Side-chain substitutions in a nanobody directed at a LexA family protein

A loop proline, flanked by a histidine and a glutamate, was the landmark of the site studied here on the LexA family protein from Pseudanabaena sp. PCC 6802. The site also took in hydrophobic side chains from nearby strands and a second loop with a proline of its own. Every structure and binding outcome described below was predicted by computation, and none was measured in an experiment.

The target sequence: MTLIPLDIDFSALIRLPLYLCPVSAGLPSKADDYVERYIDVPRWFVEHPSNTFAVRVSGDSMIGAGLCDGDIVLVDSAIEPTHDKIVVALIDGEETIKRLYMHDGQVKLVPENPNYDPISIHPETDCTIQGAIVWMLRSYV

The starting nanobody (VHH): QVQLQESGGGLVQPGGSLRLSCAASGSISFNGFMGWYRQPPGKQREWVATIYFGGFTMYADSVKGRFAISRDNAKNTVYLQMNDLKPEDTAVYYCNARANGQRSWGQGTQVTVSS

Predicted structure:
């Protein structure tokens, strides 16, 4: 197997908050009190610096999309949530990571694990999209 | 809380068209969703159309093909284009917004379709 070097400029870093829990659009001004730490990532990972944050994946509902418990994901709140994006959503006050399905007259939050059921979004449902997942970081050490 | 203001209602003949506007104060554009409801005379308020996050739209069967919901995120405004209007479309039309467990209603705009 041959490794192909990436042409990446690591001298340009951007600092992102890693939250203990996903930030809700309705959260009070104390969102900074829930920061676990800050992480420095290459700037080319981040298209919208003021709208990007990090969270840890909890559980296994998205294992089929390659998101495992303990992974760090970068979330971009400036990306328009459209069909087939993986999003962080707030449903009835609780955060979740799911694939957004908006097709064939249906709006659903779909797990990537057959042991979990899709969540249908109706006009009366309390749902907010906090952002789209753009990167995943996993440590094996 | 989001404040909603409807406009564009009026009197129109059958087969005519109107465009309703709903201007929203506050930050609910594409991370929540907005819609239109209507209350015909002597009847309960009924759902008409919704524009979800990402611009995906859904319509009640009674208005499909005649009404079109759209939004302008720069103006924080949602529109309802109503074509081929019928007397049964006569109602007070209400704008509704949903985000972060909050529900906001406008005060309504009257649409009257009569010959």
């Amino acid at each position: 197997m041959t490794l192909i070097p990436l042409d990446i400029d690591f001298s340009a870093l951007i600092r992102l908050p890693l939250y203990l829990c996903p930030v809700s659009a309705g959260l009070p001004s104390k969102a900074d009190d829930y920061v676990e730490r800050y992480i420095d990532v290459p700037r080319w990972f981040v298209e919208h610096p003021s709208n990007t944050f990090a969270v840890r994946v909890s559980g296994d509902s998205m294992i089929g999309a390659g998101l495992c418990d303990g992974d760090i994901v970068l979330v971009d709140s400036a990306i328009e949530p459209t069909h087939d994006k993986i999003v962080v959503a707030l449903i009835d006050g609780e955060e979740t990571i799911k694939r957004l399905y908006m097709h064939d007259g249906q709006v659903k939050l779909v797990p990537e694990n057959p042991n979990y059921d899709p969540i249908s979004i109706h006009p009366e449902t309390d749902c907010t999209i906090q952002g789209a997942i753009v990167w995943m970081l996993r440590s094996y050490v | 809380q989001v404040q909603l203001q409807e406009s564009g209602g009026g009197l129109v003949q059958p087969g005519g068209s109107l465009r309703l506007s709903c201007a929203a104060s506050g930050s609910i554009s594409f991370n929540g969703f907005m819609g239109w409801y209507r209350q015909p005379p002597g009847k309960q308020r009924e759902w008409v159309a919704t524009i979800y996050f990402g611009g995906f739209t859904m319509y009640a069967d009674s208005v499909k093909g005649r009404f079109a919901i759209s939004r302008d995120n720069a103006k924080n405004t949602v529109y309802l284009q109503m074509n081929d209007l019928k007397p049964e479309d006569t109602a007070v039309y209400y704008c509704n917004a949903r985000a972060n467990g909050q529900r906001s209603w406008g005060q309504g705009t009257q649409v009257t379709v009569s010959s």

Residues are numbered sequentially along each chain, not by an antibody scheme. In the starting model, the landmark, target Pro123, lay against nanobody Phe33 and Trp47, while target Glu124 formed a salt bridge with Arg98 of the nanobody's CDR3 loop. CDR2 covered target Met102, Val107, Cys127 and Ile129, and CDR1 reached the second target loop at Glu80 and Pro81. Each variant was compared with the parent sequence, meaning the best design up to that point.

The first variant, Gly54→Phe in CDR2, was expected to be a much weaker binder and was discarded. Gly54 had made a backbone-to-backbone hydrogen bond with target Pro81, whereas the variant could not be placed reliably on the target. Glycine fits tight spaces and unusual backbone angles, and phenylalanine may have been unsuitable in either respect.

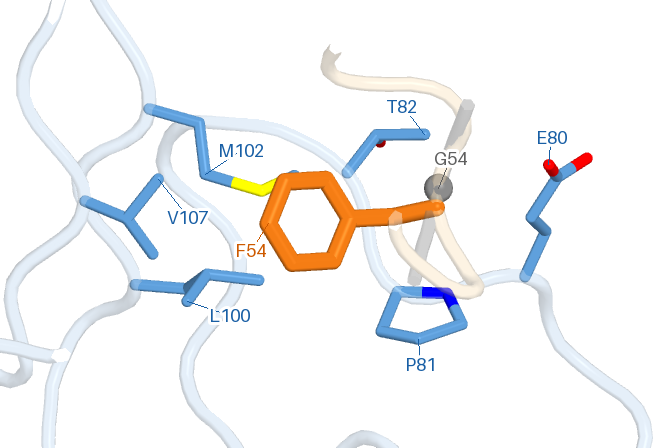
Gly54→Phe is overlaid on the parent's pose, with the old residue in gray, the new side chain in orange and target residues, including Glu80, Pro81 and Thr82, in blue. These views use one predicted model apiece and draw its polar contacts as dashes; some don't hold up in repeat predictions, and the text doesn't count them.

Tyr52→Thr, also in CDR2, was predicted to destabilize the complex severely and was not kept. The tyrosine had rested against target Val107, and with threonine no dependable binding arrangement emerged. A short, branched side chain probably could not cover the surface reached by an aromatic ring.

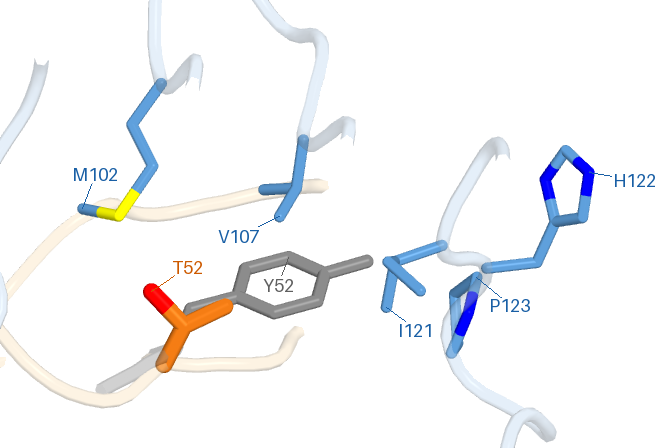
Tyr52→Thr is shown beside target Val107, Ile121 and Pro123.

At the next position, Phe53→Asp gave a far poorer predicted binder, leaving the parent unchanged. Phe53 had nestled among target Pro81, Met102, Cys127 and Ile129. The variant's placement was uncertain, but burying a carboxylate in these nonpolar surroundings would likely cost its hydration and offer little in return.

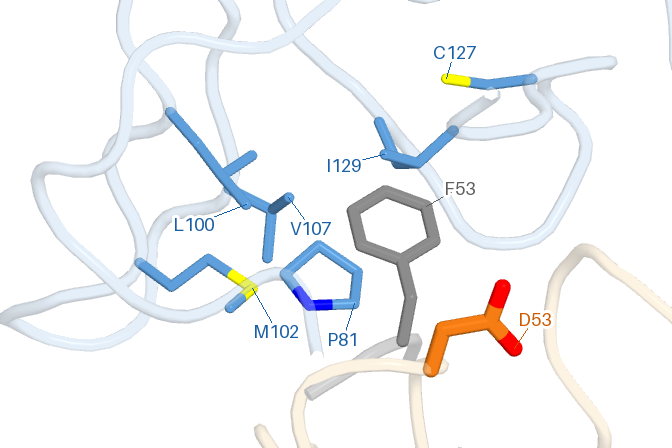
Phe53→Asp is superimposed on the parent's pose among target Pro81, Met102, Cys127 and Ile129.

In CDR3, Asn100→His was expected neither to help nor to hurt, so asparagine stayed. Histidine preserved the backbone hydrogen bond to target Thr128 and added packing against target Ala25, Gly26 and Thr128. Those extra contacts brought no evident benefit.

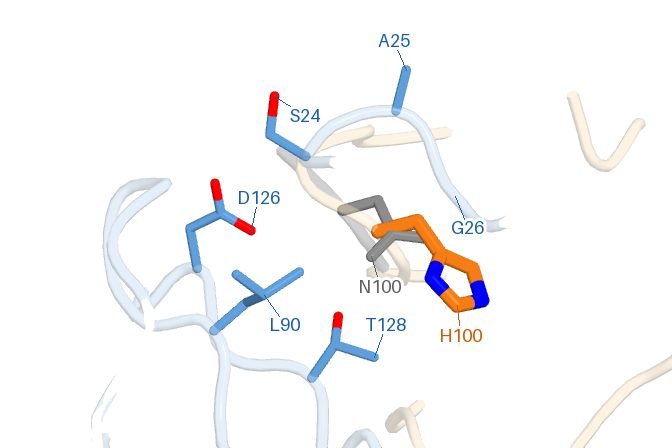
Asn100→His appears with target Ala25, Gly26 and Thr128.

Predicted binding was also about the same after Phe30→Tyr in CDR1, and the parent was retained. Both rings lay against target Glu80 and Pro81, with tyrosine additionally touching target Ala78. This loop seemed to accept a hydroxyl group without rewarding it.

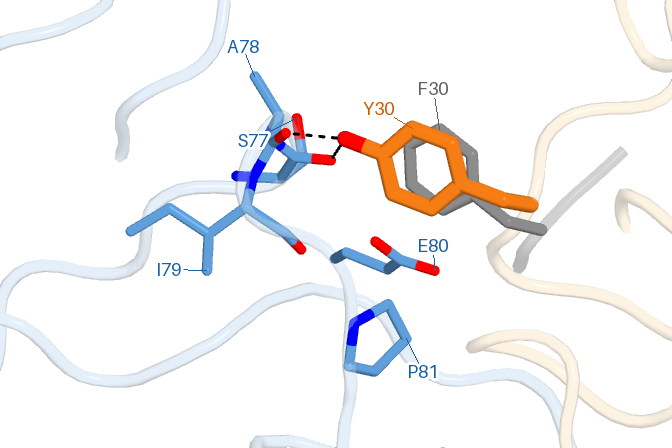
Phe30→Tyr is drawn alongside target Ala78, Glu80 and Pro81.

Tyr52→Asp was expected to hurt badly and was rejected. In place of a ring packed on target Val107, the variant offered a small charged group, and its position on the target was unresolved. Together with the threonine result, this suggested that position 52 needed a large, mostly nonpolar side chain.

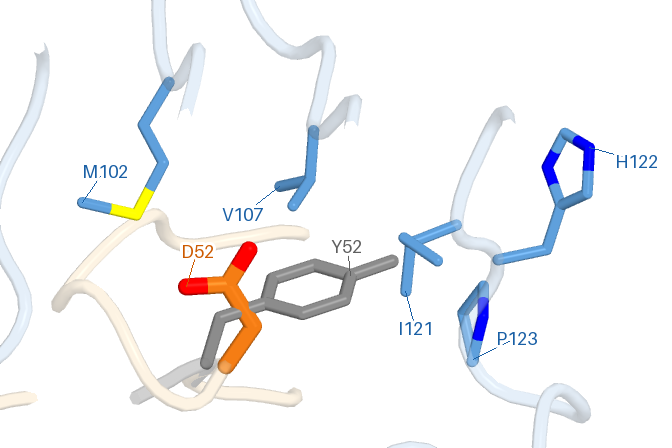
Tyr52→Asp is shown near target Val107, Ile121 and His122.

Gly101→Pro in CDR3 was predicted to stabilize the complex, and this variant became the parent sequence. Glycine had only grazed target Asp126, and proline made no persistent contact at all. Elsewhere, nanobody Phe33 and Phe53 gained packing on target Ile121 and nanobody Asn100 reached target Leu90, although Phe53 lost target Met102. Because proline restricts the backbone, the benefit may have come indirectly, through the shape of the loop.

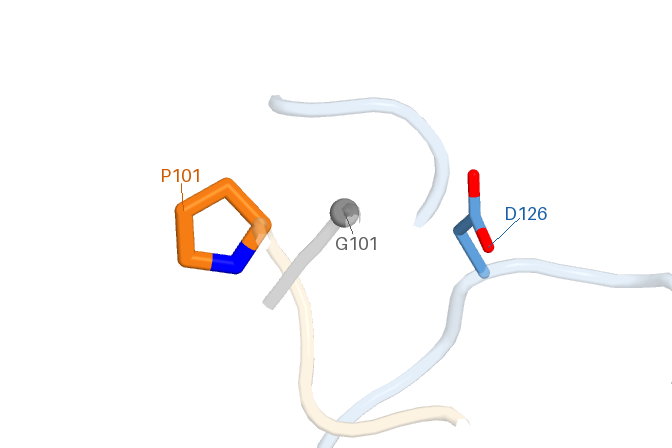
Gly101→Pro is pictured with target Asp126.

The next variant combined Gly55→Arg in CDR2 with Arg98→Phe and Arg103→Lys in CDR3. It was a much poorer predicted binder and was dropped. In the parent, Gly55 had brushed target Glu80, both arginines had formed salt bridges with target Asp126, and Arg98 had also packed on target Glu124 and hydrogen-bonded to its backbone. No reliable arrangement was found for the variant. Removing a positive charge beside this acidic loop was a plausible cause, but the three effects could not be separated.

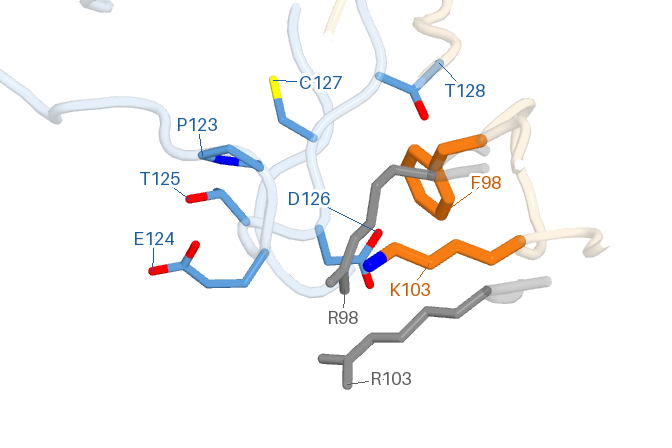
Arg98→Phe and Arg103→Lys are shown along the target segment from Pro123 to Thr128.

With Phe56→Tyr in CDR2, the nanobody was expected to be a stronger binder, and the substitution was carried forward. The ring kept its contacts with target Met102, His103 and Val107 and added a hydrogen bond to the backbone of target Gly105. Nearby, nanobody Phe53 traded target Ile121 for Met102, and nanobody Gly54 recovered its bond to target Pro81. The hydroxyl probably helped by finding a polar partner without sacrificing the ring's packing.

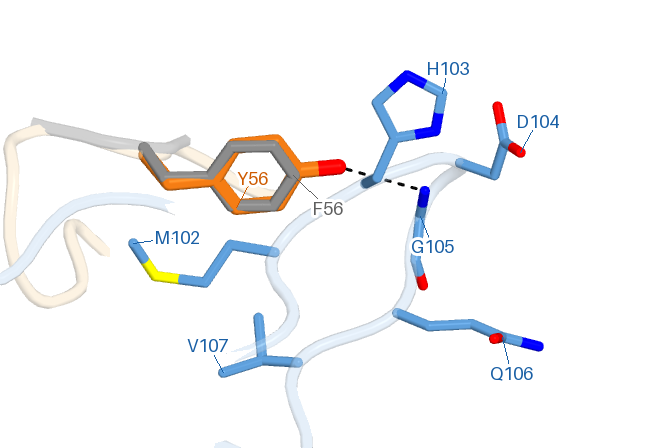
Phe56→Tyr appears beside target Met102, His103, Gly105 and Val107.

Together, Tyr52→Phe, Arg98→Lys and the reversion Pro101→Gly were predicted to destabilize the complex greatly, so the parent stood. Phe52 spread onto target His122 and Pro123 but lacked tyrosine's hydrogen bond to the backbone of target Ile121. Lys98 lay against target Thr125 and Asp126 without arginine's hydrogen bond or salt bridge, and Gly101 made little contact. Nanobody Arg103 also lost its salt bridge, while the contacts of Phe33 with target Ile121 and Asn100 with target Leu90 disappeared. Those last two had arrived with Pro101, suggesting that the reversion contributed, though it was not isolated here.

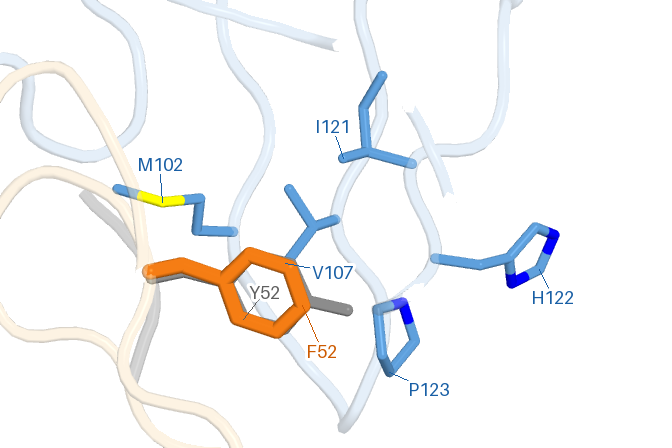
Tyr52→Phe, one of this variant's substitutions, is shown with target Val107, Ile121, His122 and Pro123.

A variant carrying Thr50→Ser and Tyr56→Arg in CDR2, plus Arg98→Val, was expected to be a far weaker binder and was set aside. Its binding geometry could not be established. Thr50 had scarcely met target Pro123, so the likelier causes were removal of the ring from target Met102 and Val107 and of the charge paired with target Asp126.

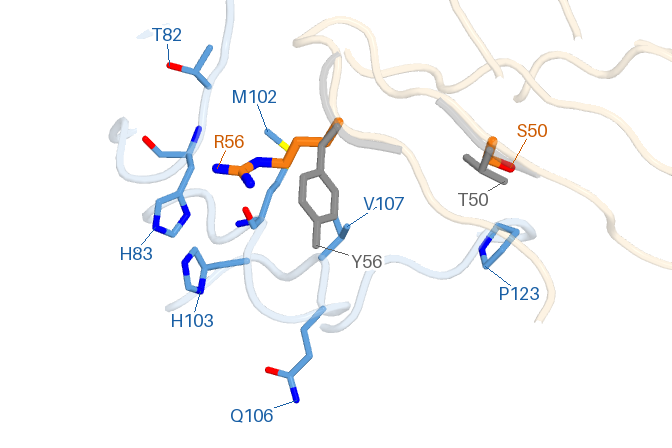
Tyr56→Arg and Thr50→Ser are overlaid on the parent's pose near target Met102, His103, Val107 and Pro123.

On its own, Tyr52→Phe was expected to hurt and was not adopted. Phenylalanine again kept target Val107 and Ile121, added target His122 and Pro123, and gave up the hydrogen bond to the Ile121 backbone. In this parent, the broader packing apparently did not repay the lost bond. The penalty was milder than those seen earlier with threonine and aspartate, consistent with the ring doing much of the work.

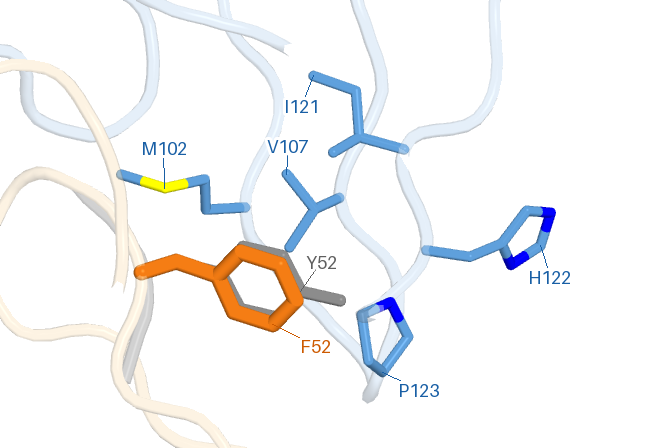
The single substitution Tyr52→Phe is drawn against target Val107, Ile121, His122 and Pro123.

Three CDR2 substitutions, Thr50→Leu, Phe53→Trp and Tyr56→Lys, produced a far poorer predicted binder that was not retained. The variant had no well-defined position on the target. Tryptophan may have been too large for the space Phe53 occupied among target Pro81, Leu100, Met102, Cys127 and Ile129. Equally, leucine may have crowded target Pro123, or lysine may have failed to replace the ring and hydrogen bond of Tyr56.

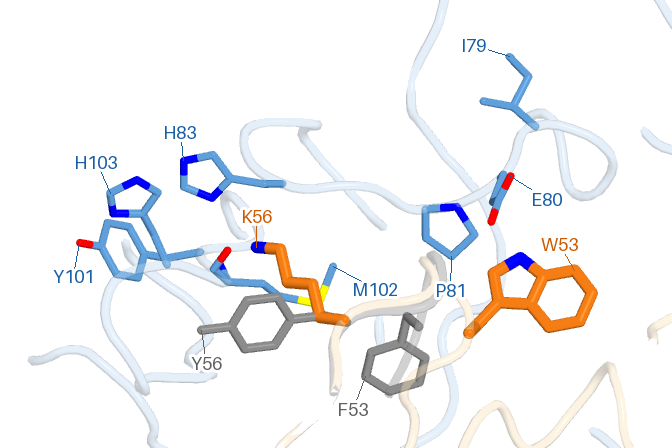
Phe53→Trp and Tyr56→Lys are superimposed on the parent's pose beside target Pro81, Met102 and His103.

Phe33→Met in CDR1, combined with Tyr52→Phe and Arg98→Lys, was predicted to stabilize the complex, and all three entered the parent sequence. Met33 kept target Ile121 but released target Pro123, now contacted by nanobody Phe52 and Thr50. Phe52 again lacked the bond to the Ile121 backbone. Lys98 left target Glu124, packed on target Asp126 and Thr128, and maintained the Asp126 salt bridge. Nanobody Asn31 gained a hydrogen bond to the backbone of target Ser77, and Phe53 gained target Val107, while Phe53 and Gly54 lost their hold on target Pro81. Since Phe52 alone had been unfavorable, its neighbors evidently mattered. Flexible methionine may have let the ring settle against Pro123, but no single substitution could be credited.

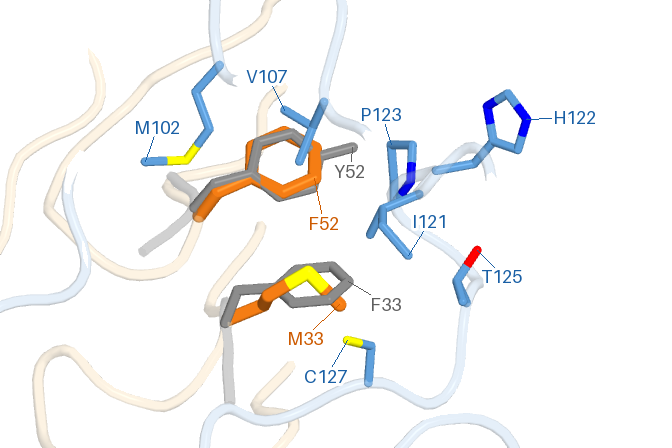
Tyr52→Phe and Phe33→Met are shown around target Val107, Ile121, His122 and Pro123.

Phe30→Ile left the predicted stability essentially unchanged, and phenylalanine remained. Isoleucine kept target Ala78, Glu80 and Pro81 but not Ile79, while nanobody Met58 picked up target Gln106 and Val107. Position 30 therefore did not appear to require an aromatic ring.

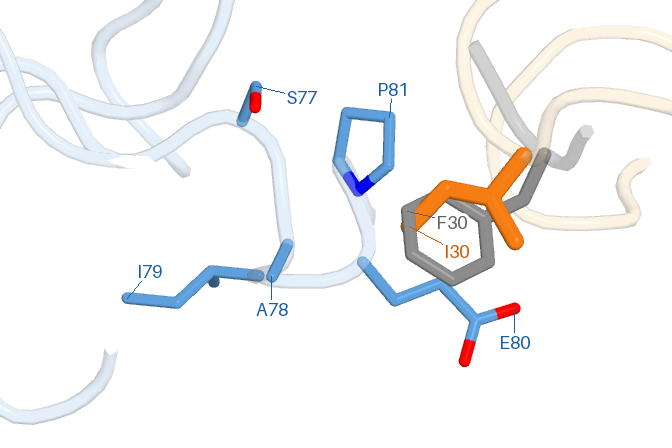
Phe30→Ile appears beside the target loop from Ser77 to Pro81.

Phe30→Tyr, accompanied by the reversions Phe52→Tyr and Tyr56→Phe, was expected to give a much weaker binder, and the variant was discarded. Tyr30 lost target Ala78 and Ile79. Tyr52 restored the bond to target Ile121 but withdrew from His122 and Pro123, and nanobody Thr50 also lost that proline. Phe56 gave up target His103 and the bond to target Gly105. A regained hydrogen bond from nanobody Asn31 to target Ile129 and packing of Phe53 on target Pro81 apparently did not compensate. The earlier single substitution at position 56 suggested that losing its hydroxyl explained part of the decline.

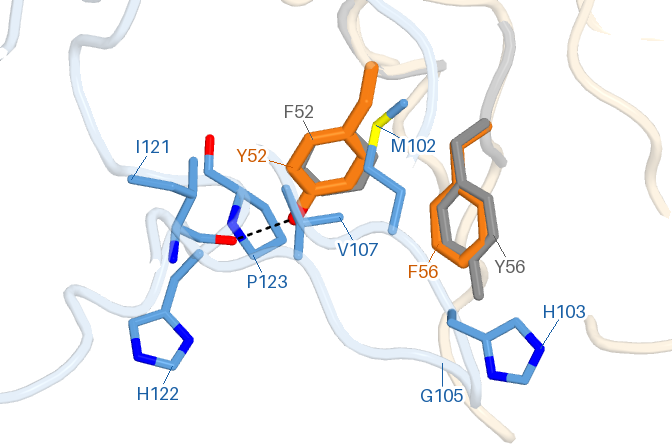
Tyr56→Phe and Phe52→Tyr are drawn with target Met102, Gly105, Val107, Ile121 and Pro123.

The CDR2 combination Phe53→Glu, Gly54→Leu and Tyr56→Val was predicted to destabilize the complex severely and was rejected. No trustworthy arrangement remained from which to read new contacts. The variant put a charge where Phe53 had met the target's hydrophobic strands, added bulk near target Pro81, and removed the ring and hydroxyl that had engaged target Met102 and Gly105. Any of these could have contributed.

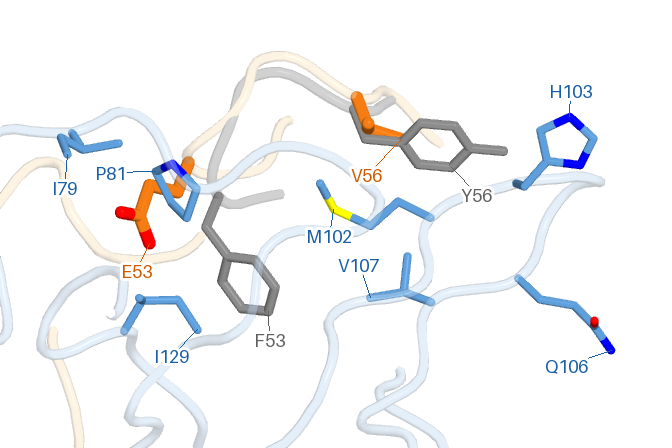
Phe53→Glu and Tyr56→Val are overlaid on the parent's pose among target Pro81, Met102, Val107 and Ile129.

The best design overall carried Phe33→Met, Tyr52→Phe, Phe56→Tyr, Arg98→Lys and Gly101→Pro. It was a far better predicted binder than the starting nanobody, and its interface was modelled with confidence.

Its sequence: QVQLQESGGGLVQPGGSLRLSCAASGSISFNGMMGWYRQPPGKQREWVATIFFGGYTMYADSVKGRFAISRDNAKNTVYLQMNDLKPEDTAVYYCNAKANPQRSWGQGTQVTVSS

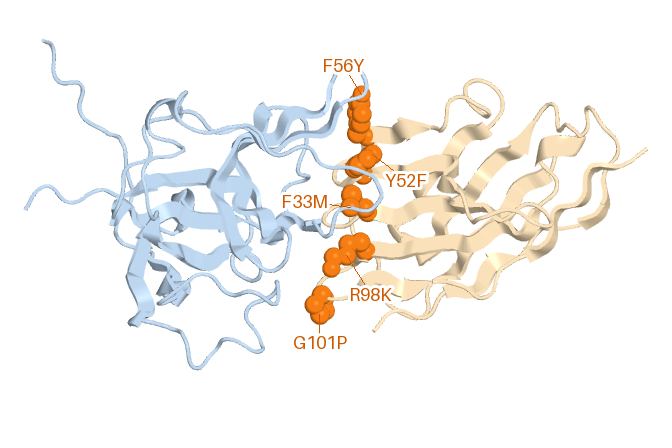
The whole final complex is shown with the target in pale blue, the nanobody in pale orange and the side chains that differ from the start as orange spheres.

For this target, the predictions favored an interface built on three aromatic residues of CDR2. Phe53 covered target Leu100, Met102, Val107, Cys127 and Ile129, and Tyr56 combined ring packing with a hydrogen bond to the backbone of target Gly105. Position 52 called for a ring against target Val107 and Ile121, with tyrosine preferred alongside Phe33 and Arg98, and phenylalanine favored as part of a set with Met33 and Lys98. In CDR3, the predictions favored a positive side chain at 98 near target Asp126 and a proline at 101, probably for loop shape. In CDR1, Asn31 supplied hydrogen bonds to the target backbone, while position 30 accepted phenylalanine, tyrosine or isoleucine. The changes to avoid were small polar or acidic residues at 52, acidic residues at 53, bulk in place of Gly54 and, on the less direct evidence of combined substitutions, loss of the ring at 56 or the positive charge at 98.